The target is a DUF1871 family protein from Bacillaceae.

Target sequence: MNTQQVNMAMAEVLRSWDPFQEGEDFYETEIADVLLAIRDIETASELAGKIQGIYEFSFEQQLAFDDCLNIAEQLCSIKGNESCTL

Starting antibody Fv, numbered sequentially along each chain: VH: EVKLVESGGDLVKPGGSLKLSCAASGFNFSNFFMSWVRQTPDKRLEWVATILLNNNIKYYPDSVKGRFTISRDNAKNTLYLQIDSLKSEDTAIYFCARLRLSEGMQYWGQGTSVTVSS VL: DIVMTQSPATLSVTPGDRVSLSCRASQTIDDDLHWYQQKSHESPRLLIKFASELVSGIPSRFSGSGSGSDFTLSINSVEPEDVGVYYCQNQDFTLMTFGGGTKLEIK

Co-folded model of the target and the binder:
């Protein structure tokens, strides 16, 4: 199982997402928290809520749930059927 | 059944441009990474592009960077490769392949032939 | 870039022989190594993933071993249908490289 490559690809997706227009590399703490959370989450909808909570708490700004769901679905697709079922 | 079908290969002059297509069916296209791999006349295989799940994240080797552009249209289940400033070294059979990091490139198309000749 | 070196370039064998094909990476790649078979006029076919994992539907006479930088594809009893070219490939999704191939022929 190439867990390291999967985590690197998910991190690339998260790094390419700049919901608050802060610029590159601004979200590394939030990215780490999302990568930990995805291990225990079974649905894209649940992951979207977690992403929303992590980012909103850090930046004290609102995020649309649908934007978080789009990211969550991408992460679930990269992780595959082993841990995240849509 | 997973199926990948390349098209758009042609005979072209050096300096020209060409756009290859890869039609995907039998799987949820938007859930998979996609790659282009070419096979030169000496039978060597060379990876030339990978695209992740949408058009935001793309990778190329230095040998083609700046001339090749991979893209995808997930609504049409189609992968593309734009090849600009064609060189004789680009003469090859171009394959598209489905990529999943836990599986490798398990499914390949039949290839489309590109010949760059004066 | 990681260079993948395969040897021998050509291997001529008799059906029933046990054969081994070598692939060497220019630096450690752990077990991020795949083996492909390409028969004449066909697309490559994935045989072995992650150095040693046999892909579903591939005959059990094929096996892979090695880690780090030295890898071996083995066929424990070659059959005539095994004629083709065998490629190793390093999987780094940001920069993938193939070996030059080993051509397997039947006498």
């Amino acid at each position: 199982m190439n867990t390291q490559q999967v985590n690197m690809a998910m991190a690339e997706v998260l790094r390419s997402w700049d919901p608050f227009q802060e610029g590159e590399d601004f979200y590394e703490t939030e990215i780490a928290d999302v990568l930990l959370a995805i291990r225990d989450i079974e649905t894209a909808s649940e992951l979207a809520g977690k992403i929303q909570g992590i980012y909103e708490f850090s930046f004290e700004q609102q995020l649309a749930f649908d934007d978080c769901l789009n990211i969550a679905e991408q992460l679930c697709s990269i992780k595959g059927n082993e841990s995240c079922t849509l | 059944e997973v199926k990948l079908v390349e098209s758009g290969g042609d005979l072209v002059k050096p300096g020209g441009s060409l756009k290859l297509s890869c039609a995907a069916s039998g799987f949820n296209f938007s859930n998979f990474f996609m790659s282009w791999v070419r096979q030169t006349p000496d039978k060597r295989l060379e990876w030339v592009a990978t695209i992740l799940l949408n058009n935001n994240i793309k990778y190329y080797p230095d040998s083609v960077k700046g001339r090749f552009t991979i893209s995808r249209d997930n609504a049409k289940n189609t992968l593309y490769l734009q090849i600009d400033s064609l060189k004789s070294e680009d003469t090859a059979i171009y394959f598209c392949a489905r990529l999943r990091l836990s599986e490798g490139m398990q499914y390949w198309g039949q290839g489309t032939s590109v010949t760059v000749s004066s | 870039d990681i260079v993948m070196t395969q040897s021998p370039a050509t291997l001529s064998v008799t059906p029933g022989d046990r054969v081994s094909l070598s692939c060497r990476a220019s630096q450690t790649i752990d077990d991020d190594l795949h083996w492909y078979q390409q028969k004449s006029h066909e697309s490559p076919r994935l045989l072995i993933k992650f150095a040693s994992e046999l892909v579903s539907g591939i005959p059990s006479r094929f096996s892979g071993s090695g880690s780090g930088s030295d890898f071996t594809l083995s066929i424990n009893s070659v059959e005539p249908e095994d004629v083709g070219v065998y490629y190793c490939q390093n999987q780094d999704f940001t920069l993938m490289t193939f070996g030059g191939g080993t051509k397997l022929e039947i006498k």

Every structure and binding outcome described here is a computational prediction, not a measurement.

## Variant 1: light-chain Phe93→Met

Light-chain Phe93→Met is predicted to bind far worse than its parent, the starting design. Phe93 lies against target Gln5, Met8 and Ala9, with a backbone hydrogen bond to Gln5. The variant cannot be placed reliably, so its contacts are unknown. A rigid aromatic ring may cover this helical surface better than flexible methionine. Phe93 stays.

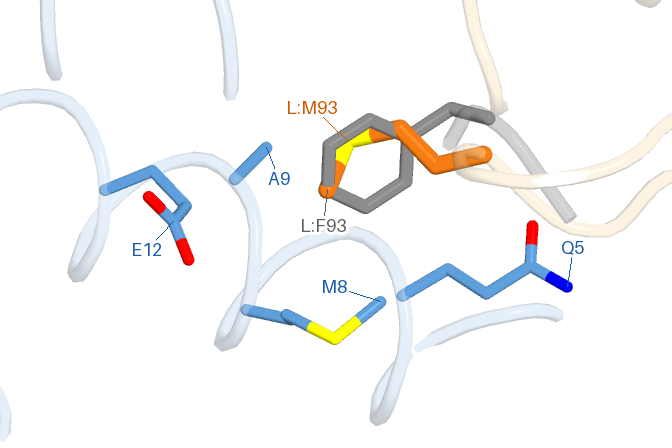
Light-chain Phe93→Met, with the old side chain gray, the new one orange, and target Gln5, Met8, Ala9 and Glu12 blue. The close-ups each come from a single predicted structure, whose polar contacts are dashed; the text goes by what most predictions agree on, which may be fewer bonds.

## Variant 2: heavy-chain Ile57→Pro

Computed binding goes down with heavy-chain Ile57→Pro. In CDR-H2, isoleucine spans target Glu12, Val13 and Ser16, whereas proline reaches only Glu12. The compact ring probably covers too little of the helix and may also constrain the loop. The parent is unchanged.

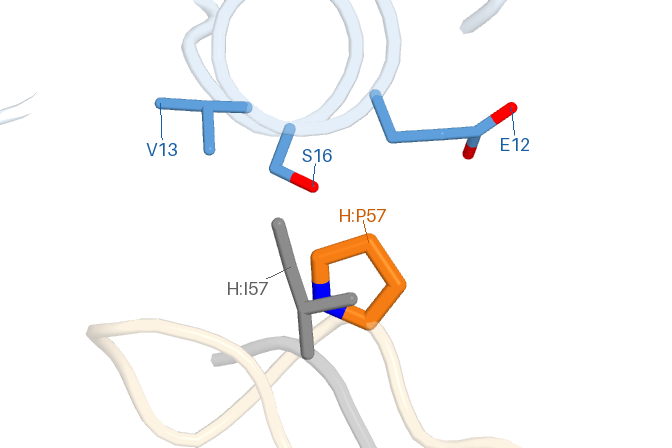
Heavy-chain Ile57→Pro beside target Glu12, Val13 and Ser16.

## Variant 3: heavy-chain Leu53→Ile

Heavy-chain Leu53→Ile scores far below the parent and is dropped. This CDR-H2 leucine contacts target Gln74 and Ile78. Isoleucine keeps only Gln74, and heavy-chain Asn31 also loses its hydrogen bond to target Ser77. Both side chains are hydrophobic and equal in size, so shape is the likely cause: isoleucine branches closer to the backbone.

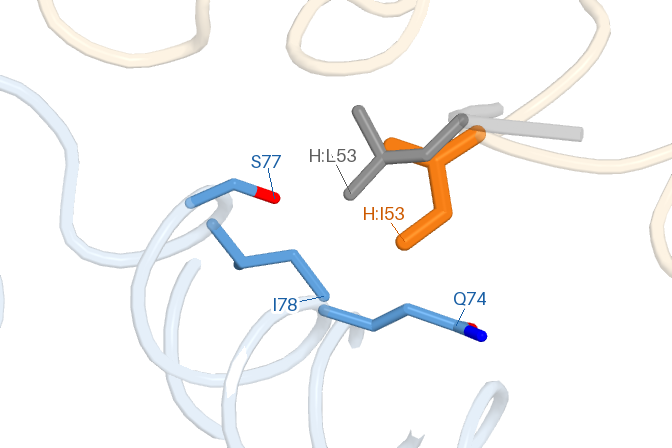
Heavy-chain Leu53→Ile with target Gln74, Ser77 and Ile78.

## Variant 4: heavy-chain Asn54→Asp/Leu101→Tyr

Heavy-chain Asn54→Asp/Leu101→Tyr is expected to reduce affinity sharply. In the parent, Asn54 hydrogen-bonds to target Gln74, and Leu101 in CDR-H3 rests on target Gln5 and Val6. No dependable complex emerges for the variant. The new charge, the bulkier ring or both could be responsible, and neither mutation is kept.

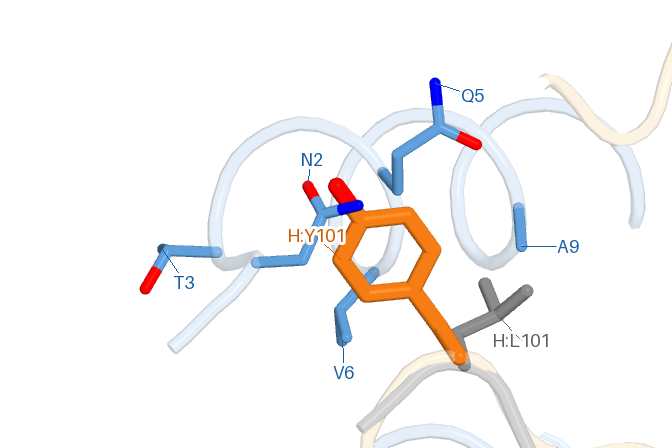
Heavy-chain Leu101→Tyr, with the variant overlaid on the parent's pose, near target Asn2, Gln5, Val6 and Ala9.

## Variant 5: heavy-chain Ser102→Thr

Heavy-chain Ser102→Thr is predicted to strengthen binding. Serine at this CDR-H3 position sits against target Met1, while threonine only grazes target Asn2 and Val6. Threonine retains the hydroxyl and adds a methyl group that might steady the loop, but the contacts do not explain the gain. This variant becomes the parent.

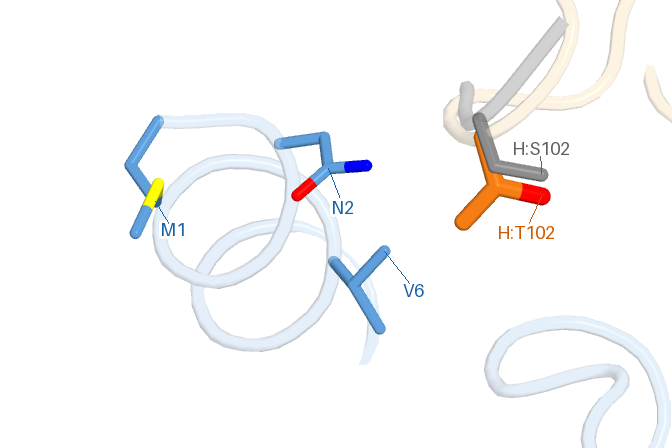
Heavy-chain Ser102→Thr near target Met1, Asn2 and Val6.

## Variant 6: heavy-chain Asn31→Leu/Leu53→Phe

With heavy-chain Asn31→Leu/Leu53→Phe, computed binding goes up. Asn31 in CDR-H1 touches and hydrogen-bonds to target Ser77. Leu31 holds Ser77 through a backbone hydrogen bond and adds packing against target Glu73 and Gln74. Phe53 retains the contacts with target Gln74 and Ile78 and extends to Val13.

Elsewhere, heavy-chain Asn54 and Tyr59 lose their hydrogen bonds to target Gln74 and Glu12, respectively, and heavy-chain Ile57 leaves Val13. Broader nonpolar packing seems to outweigh these losses, although neither mutation can be credited alone. Both join Thr102 in the new parent.

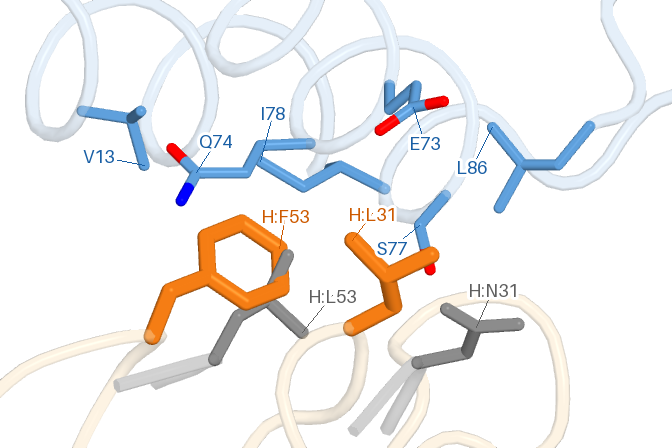
Heavy-chain Asn31→Leu/Leu53→Phe with target Val13, Glu73, Gln74, Ser77 and Ile78.

## Variant 7: heavy-chain Leu101→Glu

Heavy-chain Leu101→Glu is predicted to weaken binding. Leucine contacts target Val6, whereas glutamate shifts to Ala9 and Ile78. Heavy-chain Tyr59 regains its bond to target Glu12, and heavy-chain Arg100 and Thr102 reach target Gly80 and Lys79. However, light-chain Phe93 loses both its packing and its backbone hydrogen bond with target Gln5. That loss, or a charge beside nonpolar residues, may outweigh the gains. Leu101 stays.

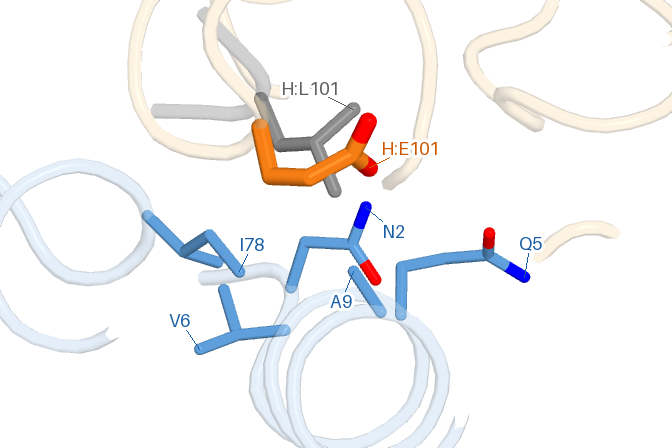
Heavy-chain Leu101→Glu among target Gln5, Val6, Ala9 and Ile78.

## Variant 8: heavy-chain Phe53→Ser/light-chain Asp31→Trp

The combination heavy-chain Phe53→Ser/light-chain Asp31→Trp scores far below the parent. Serine loses target Ile78 and only brushes Val13 and Gln74. In CDR-L1, Asp31 hydrogen-bonds to the backbone of target Met1, but tryptophan finds no lasting partner. Lost aromatic packing is a plausible cause, though the effects are not separated here. Both mutations are discarded.

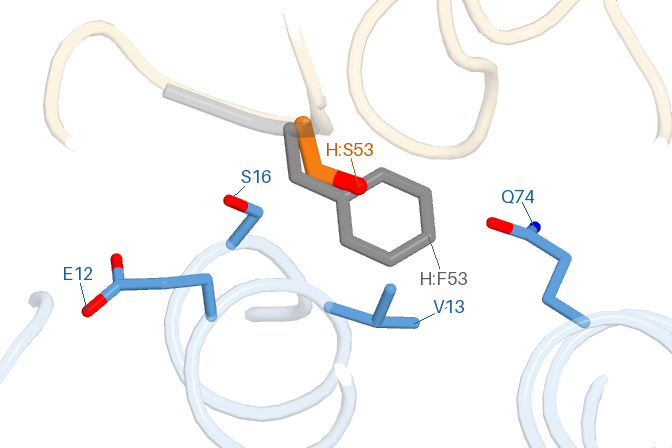
Heavy-chain Phe53→Ser, with the parent overlaid on the new pose, near target Glu12, Val13, Ser16 and Gln74.

## Variant 9: light-chain Asp92→Glu

Light-chain Asp92→Glu leaves computed binding about the same. Aspartate in CDR-L3 scarcely reaches target Gln5. The longer glutamate settles against it, but neighboring light-chain Phe93 loses its own packing there. One contact apparently replaces another, and the parent is retained.

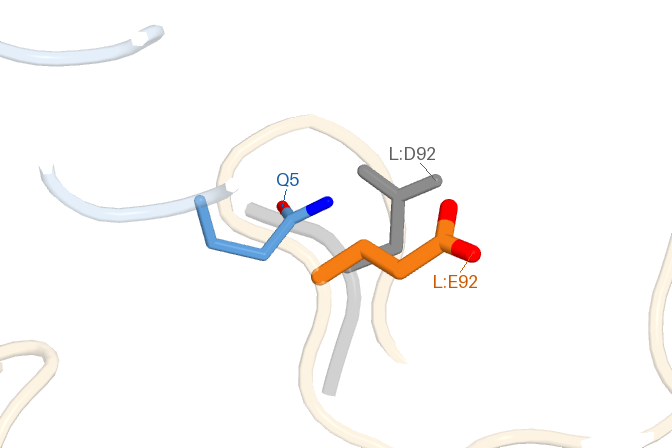
Light-chain Asp92→Glu beside target Gln5.

## Variant 10: light-chain Asp31→Ala

Light-chain Asp31→Ala scores about level with the parent and is not adopted. Alanine gives up the hydrogen bond to the target's Met1 backbone and makes no persistent contact. The bond seems to contribute little, perhaps because a chain terminus is mobile and readily solvated.

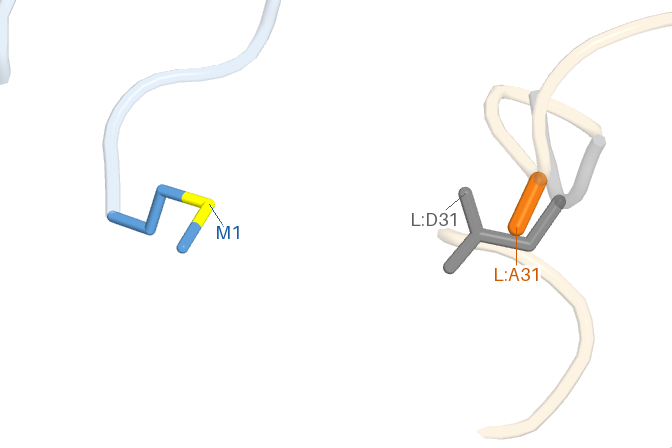
Light-chain Asp31→Ala with target Met1.

## Variant 11: heavy-chain Phe53→Asn

On its own, heavy-chain Phe53→Asn is expected to reduce affinity greatly. Asparagine keeps target Gln74 but loses Val13 and Ile78, and the return of heavy-chain Ile57 to Val13 does not compensate. A small polar amide appears poorly suited to this hydrophobic patch. Phe53 stays.

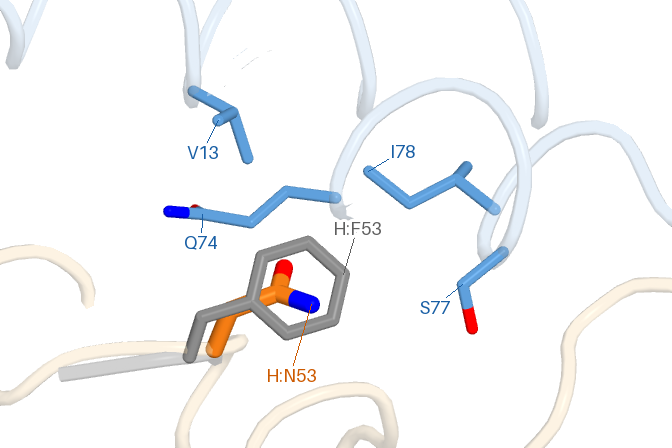
Heavy-chain Phe53→Asn with target Val13, Gln74, Ser77 and Ile78.

## Variant 12: heavy-chain Phe53→Asn/Ile57→Val

Heavy-chain Phe53→Asn/Ile57→Val is predicted to bind worse than the parent and is set aside. Here Asn53 contacts target Val13 and Gln74 and hydrogen-bonds to Gln74, but still misses Ile78. Val57 only skims target Glu12 and Ser16, where isoleucine sits closely. The drop is milder than with Asn53 alone, possibly because the smaller valine lets asparagine settle differently.

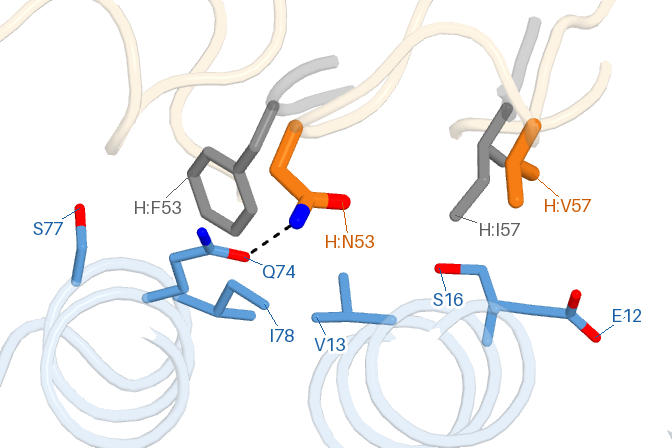
Heavy-chain Phe53→Asn/Ile57→Val with target Glu12, Val13, Ser16, Gln74 and Ile78.

## Variant 13: heavy-chain Leu101→Lys/light-chain Asp92→Lys

Computed binding falls steeply with heavy-chain Leu101→Lys/light-chain Asp92→Lys. The antibody docks differently: position 101 leaves target Val6 for Phe57, Ser58 and Glu60, with a backbone hydrogen bond to Glu60. Lys92 loses aspartate's faint contact with target Gln5 and gains no stable replacement. The added positive charge may disfavor the original arrangement, but neither lysine can be blamed alone. The parent stands.

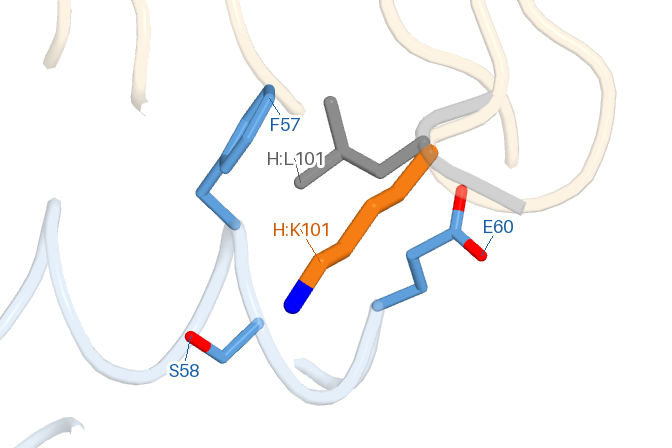
Heavy-chain Leu101→Lys, with the parent overlaid on the new pose, beside target Phe57, Ser58 and Glu60.

## Variant 14: heavy-chain Tyr59→Phe/light-chain Phe50→Tyr

Heavy-chain Tyr59→Phe/light-chain Phe50→Tyr scores below the parent and is not kept. Without its hydroxyl, position 59 loses a marginal contact with target Glu12. In CDR-L2, Phe50 lies against target Met1, whereas the more polar tyrosine only grazes Asn2. Losing the methionine packing may matter, but either mutation could contribute.

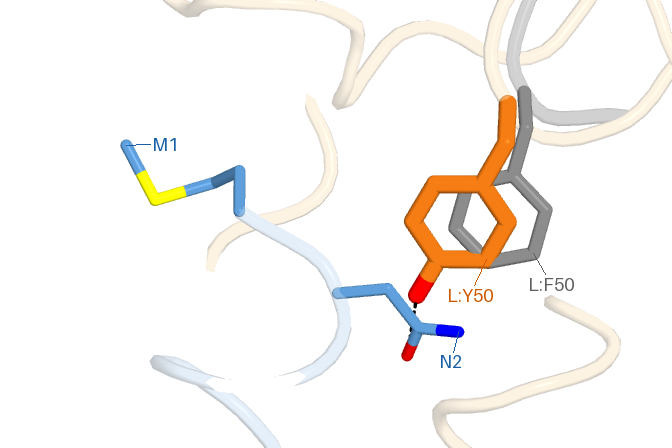
Light-chain Phe50→Tyr near target Met1 and Asn2.

## Variant 15: heavy-chain Arg100→Ser

Heavy-chain Arg100→Ser is expected to leave affinity roughly unchanged. This CDR-H3 arginine hydrogen-bonds to both the backbone and side chain of target Ser77, while serine makes no sustained contact. The bonds may only just repay the cost of ordering and desolvating arginine. The parent keeps Arg100.

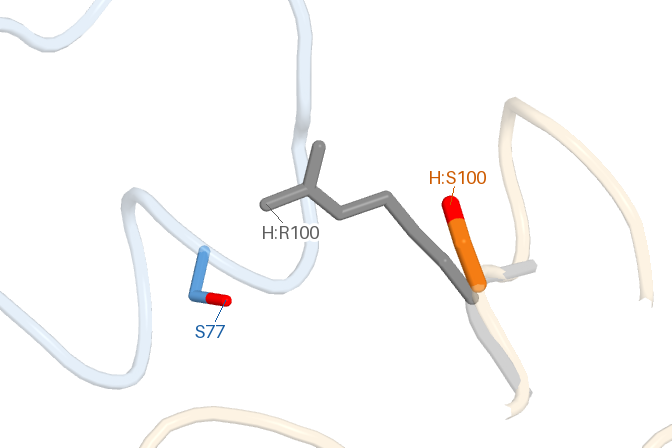
Heavy-chain Arg100→Ser with target Ser77.

## The final design and what the predictions favor

The best design is variant 6, carrying heavy-chain Asn31→Leu/Leu53→Phe/Ser102→Thr. It is predicted to bind far better than the start, and its interface is modelled with confidence.

Final sequence: VH: EVKLVESGGDLVKPGGSLKLSCAASGFNFSLFFMSWVRQTPDKRLEWVATILFNNNIKYYPDSVKGRFTISRDNAKNTLYLQIDSLKSEDTAIYFCARLRLTEGMQYWGQGTSVTVSS VL: DIVMTQSPATLSVTPGDRVSLSCRASQTIDDDLHWYQQKSHESPRLLIKFASELVSGIPSRFSGSGSGSDFTLSINSVEPEDVGVYYCQNQDFTLMTFGGGTKLEIK

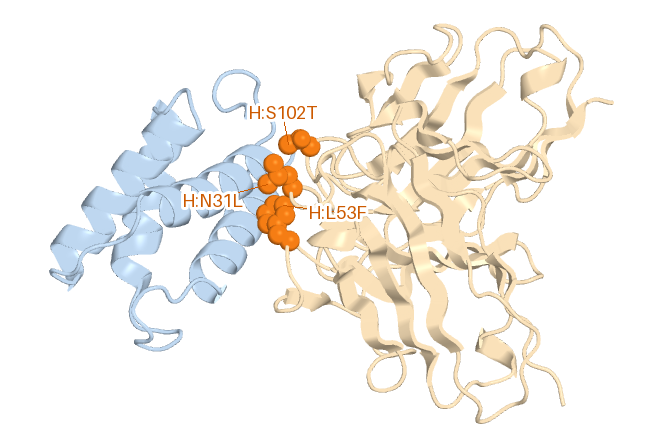
The final complex, with the target pale blue, the antibody pale orange and side chains that differ from the start as orange spheres.

The predictions favor well-fitted nonpolar side chains against the target's helices. Heavy-chain position 53 does best with phenylalanine bridging target Val13, Gln74 and Ile78, and every replacement that loses Ile78 scores lower. Heavy-chain Leu31, favored together with Phe53, covers target Glu73 and Gln74, while the untested heavy-chain Phe33 covers Ala9 and Ile78. The models also prefer an aromatic light-chain Phe93 over target Gln5, Met8 and Ala9, and aliphatic heavy-chain Ile57 and Leu101 along the same helix. Threonine is favored at heavy-chain 102, for reasons that remain unclear.

Hydrogen bonds from light-chain Asp31 and heavy-chain Arg100 each appear dispensable. The predictions argue against small polar or β-branched residues at heavy-chain 53, proline at heavy-chain 57, charge at heavy-chain 101 and methionine at light-chain 93.